Mutations in a minibinder against a CBM-cenC domain-containing protein

The target is a CBM-cenC domain-containing protein from Bacillaceae, and the sequence shown may be a single domain of it.

Target sequence: MANINRVRNGGFEQSNPNATDSLAPFWIGTGTTEGDDDQLLGNINGDIDAGEFIAQALLPLQVGETYEFKAAITFSDDATSGTIDVSITGSPTRSFQAVNIISTDEYAFYSFTFVATEANAALAIANNSNGDIDIDVVSIKLA

Starting binder sequence: MPKVFKNLKKRLKAYLKALKDPDASDEEYYKAKSDVNKAIKKAVKYVKKHGGSISPVKKIILQ

The two are predicted to dock like this:
Amino acid sequence: MANINRVRNGGFEQSNPNATDSLAPFWIGTGTTEGDDDQLLGNINGDIDAGEFIAQALLPLQVGETYEFKAAITFSDDATSGTIDVSITGSPTRSFQAVNIISTDEYAFYSFTFVATEANAALAIANNSNGDIDIDVVSIKLA
Amino acid sequence: MPKVFKNLKKRLKAYLKALKDPDASDEEYYKAKSDVNKAIKKAVKYVKKHGGSISPVKKIILQ
Repeated sequence: MANINRVRNGGFEQSNPNATDSLAPFWIGTGTTEGDDDQLLGNINGDIDAGEFIAQALLPLQVGETYEFKAAITFSDDATSGTIDVSITGSPTRSFQAVNIISTDEYAFYSFTFVATEANAALAIANNSNGDIDIDVVSIKLA
Repeated sequence: MPKVFKNLKKRLKAYLKALKDPDASDEEYYKAKSDVNKAIKKAVKYVKKHGGSISPVKKIILQ
């Protein structure tokens, strides 16, 4: 396995028909996951409304190695203020400015690099903007 | 520490144990996941009622 994704279920496509909450497996938080019912294989994405977040326990990181966080993000409606904040245990929070994620009906990719300081880390993605986002294709891989 | 944060830490610990246990059943995993999600929602409601941000909730999860 060359460069594995440390984010579990980063595409939100895994599901459990016996689930009793509105988030796909491995994701916890206040956001939801949703999908279209007529797509090729059922496109499912994360839905993080203003003031919400999603989080997970990552697969183990190699301490001292550089990783790239990457995600596809779009707004349901244009946002005029605030940030999308990405936090990984042991690293400073990184932010994407909401006004730079104005892409209704179209995903774009947003990324940053970080050096892992903890093998057992969590990821949190928080919407501190005034708009609602859809997020998909979330990855953390060796840079 | 408010009781809501203590409960969140407890449910998070149980969730992480179930997540990492190769012998945990799907039922055990999804019960623990549902419990931690309920605890998260209660903690967020608590901080918003007291005029705060979700930062204390995120801090617990990121530890």

All structures and binding effects described here are computed, not measured.

The first trial scores the I54H variant, and the predicted effect is strongly detrimental. In the starting design, which serves as the running best, Ile54 on binder helix 3 packs against target Phe53. His54 keeps that contact and adds a hydrogen bond to target Asn128, so the contacts alone do not explain the decline. One possibility is that the bond fails to repay the cost of partly burying a polar ring in this setting.

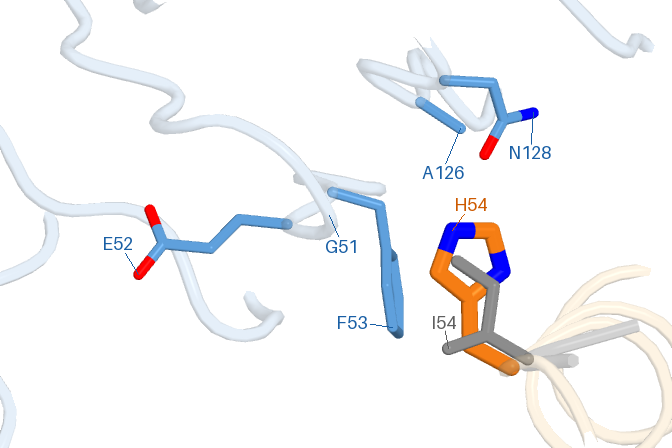
I54H near target Gly51, Phe53 and Asn128, with the old side chain in gray, the new one in orange and target residues in blue. These views use one predicted model apiece and draw its polar contacts as dashes; the text counts only contacts that most of the models share.

With K58S, the binder is predicted to underperform the running best by a wide margin. Lys58, also on helix 3, only grazes target Ser87 and Ala126, and serine makes no lasting contact. The loss is large for so light a touch. Lysine's long hydrocarbon stem may cover surface that serine cannot reach, or it may help to stabilize the helix.

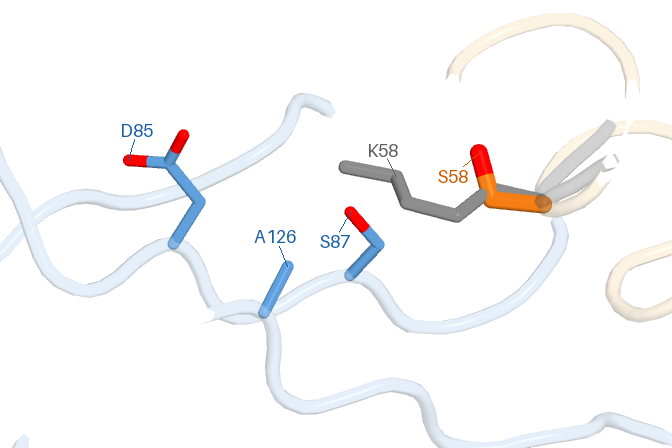
K58S with target Asp85, Ser87 and Ala126.

The variant combining I40V and I61V should bind the target far less tightly than the running best. Ile40 on binder helix 2 lies against target Ile28, Gly29 and Phe53, and Ile61 on helix 3 also meets Phe53. The variant cannot be placed reliably on the target. Each valine is one carbon smaller than the residue it replaces, which may loosen the hydrophobic fit around Phe53, but their separate effects are unknown.

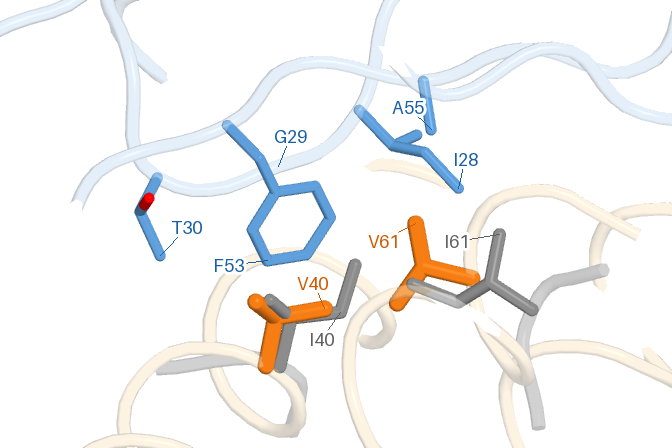
I40V and I61V, laid onto the earlier design's pose, with target Ile28, Gly29 and Phe53.

Y30T and N37Y, both on helix 2, are scored together and are predicted to be highly detrimental. Binder Tyr30 rests on target Asn16 and Pro25. Binder Asn37 packs against target Ile28 and hydrogen-bonds to Asp21 and the backbone of Gly29. No dependable bound arrangement emerges for the variant. Threonine gives up a broad ring suited to lying on proline, while tyrosine may be too large for the space asparagine occupies, and either could be responsible.

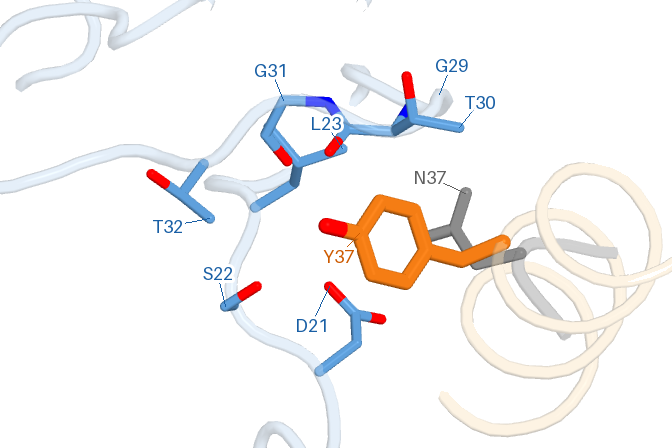
N37Y, laid onto the earlier design's pose, with target Asp21, Gly29 and Thr30.

When Y29H and I40E are assessed together, the modelled binder falls far short of the running best. Tyr29 on binder helix 2 forms a hydrogen bond to the backbone of target Phe26, which the shorter histidine might not reach. Glutamate at position 40 would bring a charge to the nonpolar patch around target Ile28 and Phe53. Both explanations are tentative, because the mutations come as a pair and the variant's position on the target is uncertain.

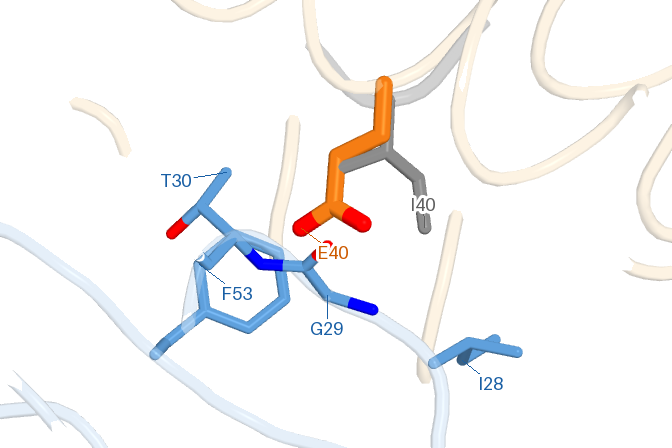
I40E, laid onto the earlier design's pose, with target Ile28, Gly29, Thr30 and Phe53.

The variant carrying N37Y and L62M is expected to bind much more weakly than the running best. Leu62, near the binder's C-terminus, sits against target Ser87, Ile88, Ala122 and Ala124 and makes a backbone hydrogen bond to Thr89. Methionine would keep the nonpolar character with a more flexible chain, but the model finds no convincing way to seat the variant. Tyr37 is shared with the earlier Y30T pair, which makes it the likelier cause, although it is never tested alone.

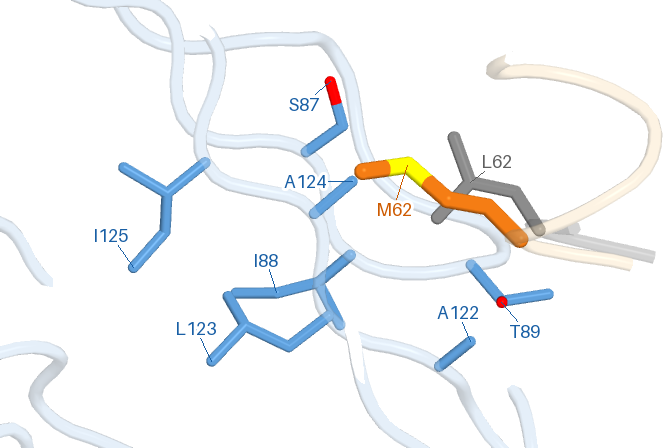
L62M, laid onto the earlier design's pose, with target Ser87, Ile88, Thr89, Ala122 and Ala124.

Scoring Y15F gives a strongly detrimental prediction. Tyr15 on binder helix 1 packs against target Ile28, and phenylalanine does the same. The only chemical difference is the hydroxyl group, which forms no identified hydrogen bond to the target. The contacts therefore leave this result unexplained.

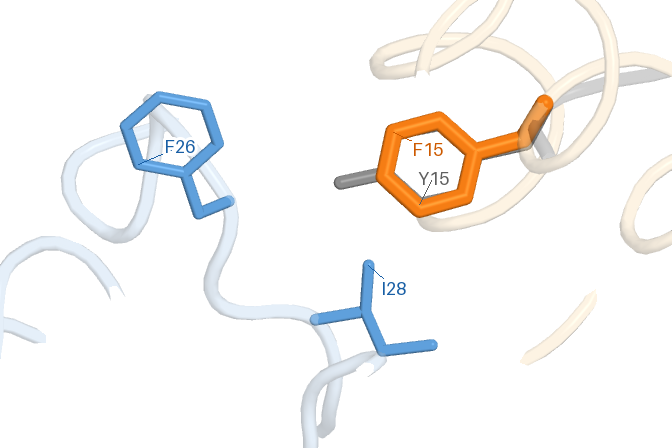
Y15F with target Phe26 and Ile28.

With L19V, the binder is predicted to underperform the running best. Leu19 on helix 1 packs against target Arg8 and Phe26, and valine still touches both. Elsewhere, binder Tyr30 loses its contact with target Pro25. The shorter side chain may fill its site less completely and let the binder shift slightly along this target loop.

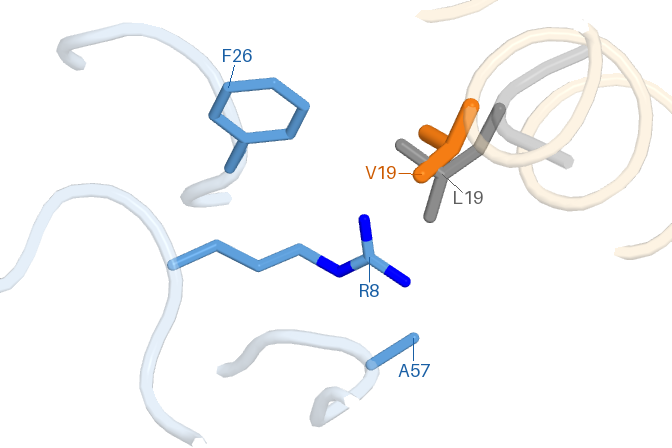
L19V with target Arg8, Phe26 and Ala57.

The L19F variant should bind far less tightly than the running best. Phenylalanine is nonpolar like leucine, but larger and more rigid, and the variant has no well-defined placement from which to read new contacts. Together with the valine result, this suggests that the site beside target Arg8 and Phe26 selects for size and shape as well as hydrophobicity.

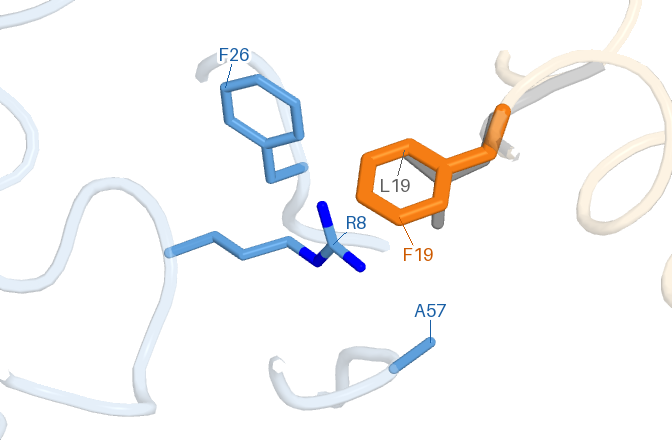
L19F, laid onto the earlier design's pose, with target Arg8, Phe26 and Ala57.

L16D is scored next, and its computed effect is severely detrimental. Both leucine and aspartate at this helix 1 position make only marginal contact with target Ala57, and the variant even gains packing between binder Val36 and target Ile28. These contacts do not account for the decline. Aspartate is charged and forms helices poorly, so the cost may lie in the binder's own fold.

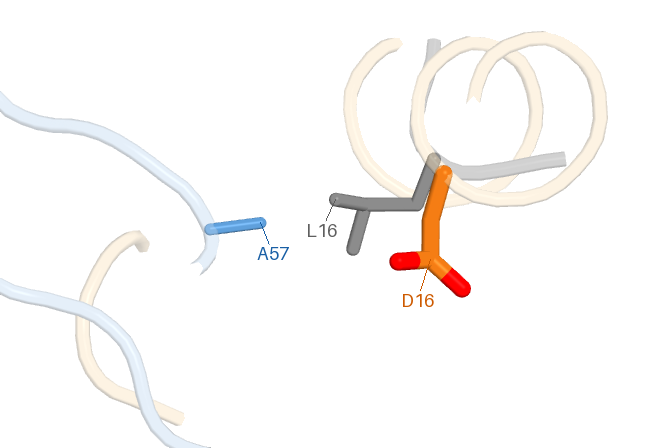
L16D with target Ala57.

Assessed with both L12F and L19K, the binder is predicted to perform far below the running best. Leu12 on helix 1 only brushes target Ile28, and the variant's bound position cannot be established. Lys19 would put a positive charge beside target Arg8, at a position that already appears sensitive to substitution. A bulkier residue at position 12 could also disturb the packing of the binder's helices, and the trial does not separate these effects.

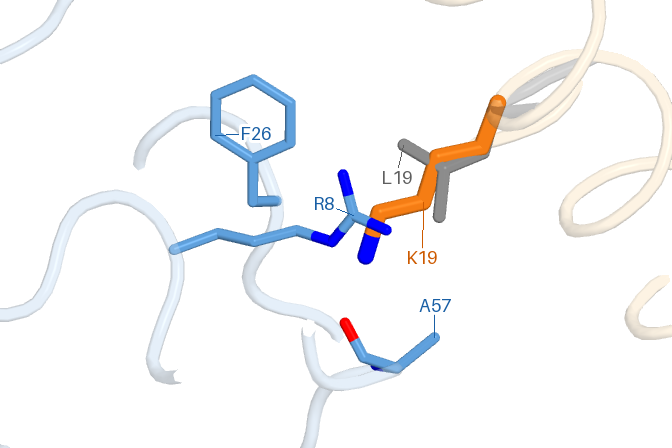
L19K, laid onto the earlier design's pose, with target Arg8, Phe26 and Ala57.

The K58L variant should bind the target more tightly than the running best. In place of lysine's glancing contacts with target Ser87 and Ala126, leucine packs against Phe53, joining the nonpolar binder residues around that ring. The order of preference, leucine over lysine over serine, suggests that the position benefits from hydrocarbon bulk and does not need a charge. K58L is carried forward into the new running best.

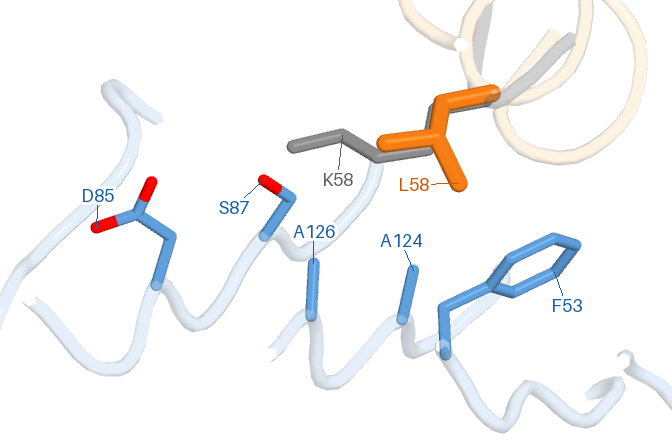
K58L with target Phe53, Ser87 and Ala126.

K33H and I54H are scored together, and the predicted effect is beneficial. Lys33 on binder helix 2 forms a salt bridge with target Asp21, packs against Pro25 and hydrogen-bonds to the backbones of Leu23 and Trp27. His33 keeps the Trp27 bond, engages Asp21 through a hydrogen bond and packs against Ala24 and Ile28, giving up Leu23 and Pro25. His54 retains Ile54's contact with target Phe53, packs against Gly51 and hydrogen-bonds to both the Gly51 backbone and Asn128.

The surrounding interface also adjusts. Binder Tyr29, Tyr30 and Val44 gain contacts with target Pro25, Ala24 and Phe53, respectively, while binder Tyr30, Val57 and Leu62 lose those with target Asn16, Phe53 and Ile88. I54H alone is strongly unfavorable in the starting design, where it lacks the Gly51 bond. Leu58 or His33 may let it settle differently here, or His33 may simply outweigh its cost. Neither histidine can be credited alone, and both are carried forward with Leu58 as the running best.

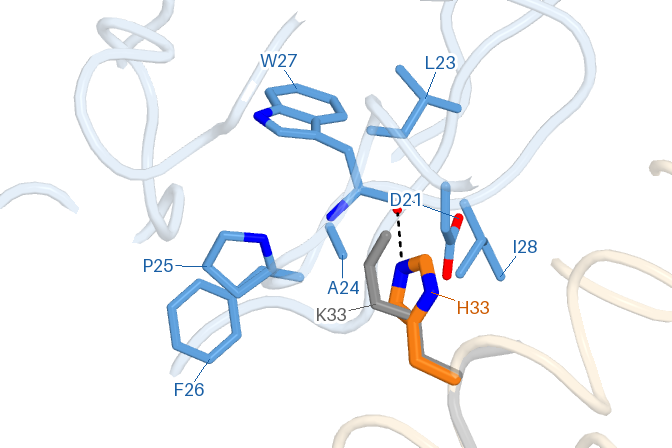
K33H with target Asp21, Leu23, Ala24, Pro25, Trp27 and Ile28.

With L62I, the binder is predicted to perform like the running best. Isoleucine reproduces leucine's packing against target Ser87, Ala122 and Ala124, and the backbone hydrogen bond to Thr89 persists. This patch of small residues apparently accepts either branching pattern. The running best keeps Leu62.

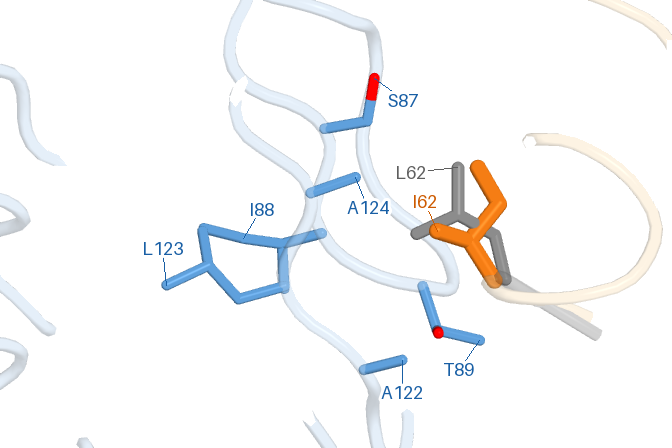
L62I with target Ser87, Thr89, Ala122 and Ala124.

The variant with L12Q and K20R should bind about as well as the running best. Gln12 loses leucine's faint contact with target Ile28, while Arg20 skims target Ala57 as well as Asn120, which lysine already approaches. Both helix 1 positions appear peripheral to the interface, although opposing effects could cancel. Neither mutation is carried forward.

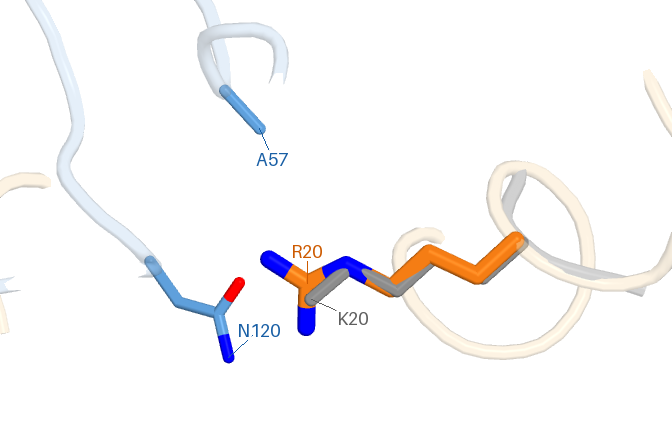
K20R with target Ala57 and Asn120.

Scored as a pair, H33W and N37A are predicted to be detrimental. Binder Trp33 spreads over target Asp21, Leu23, Ala24, Trp27 and Ile28 and keeps the bond to the Trp27 backbone, but it loses histidine's hydrogen bond to Asp21. Ala37 gives up asparagine's packing against target Ile28 and its bond to the Gly29 backbone. Elsewhere, binder Val36 gains contact with target Ile28, but binder Tyr15 parts from Ile28, Ile40 parts from Phe53, and Lys48 loses a hydrogen bond to the Gly51 backbone. The broader ring seems not to compensate for these losses, though the cost cannot be assigned to one mutation. The running best is unchanged.

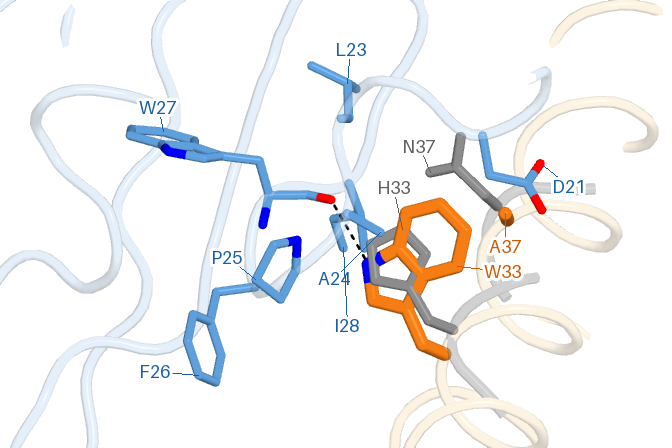
H33W and N37A with target Asp21, Leu23, Ala24, Trp27 and Ile28.

The best design overall carries K33H, I54H and K58L. It is predicted to bind far better than the starting design, and its interface is modelled with confidence.

Final binder sequence: MPKVFKNLKKRLKAYLKALKDPDASDEEYYKAHSDVNKAIKKAVKYVKKHGGSHSPVLKIILQ

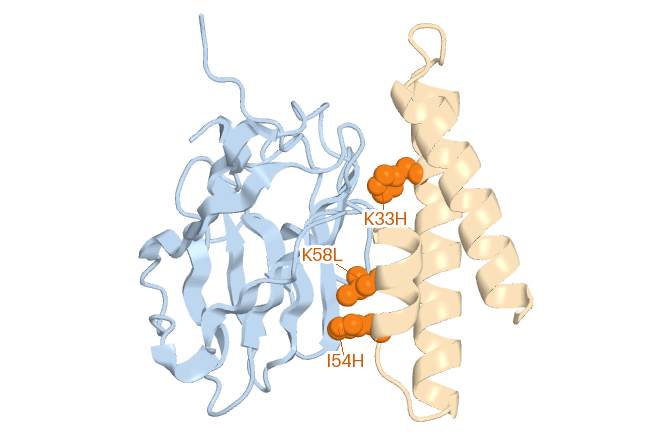
The whole final complex, with the target in pale blue, the binder in pale orange and the side chains that differ from the start as orange spheres.

The predictions favor a binder that covers target Phe53 and Ile28 with closely fitting, mostly nonpolar side chains. Binder Ile40 spans both, Val44, Leu58 and Ile61 gather around Phe53, and Tyr15 meets Ile28. Leucine at position 58 is the one improvement traced to a single mutation. Leucine is also preferred at position 19, against target Arg8 and Phe26, while leucine or isoleucine serves at position 62.

Along the target loop from Asp21 to Gly29, the predictions favor side chains that both pack and form hydrogen bonds, as binder Tyr29, His33 and Asn37 do, with Tyr30 lying on target Ala24 and Pro25. His54, bonded to target Gly51 and Asn128, is supported only in the company of His33 and Leu58. The predictions argue against phenylalanine at position 15, aspartate at 16, valine or phenylalanine at 19, and serine at 58. On the weaker evidence of paired mutations, they also discourage shortening Ile40 and Ile61, placing a charge at 19 or 40, and replacing Asn37 with a much larger or smaller residue.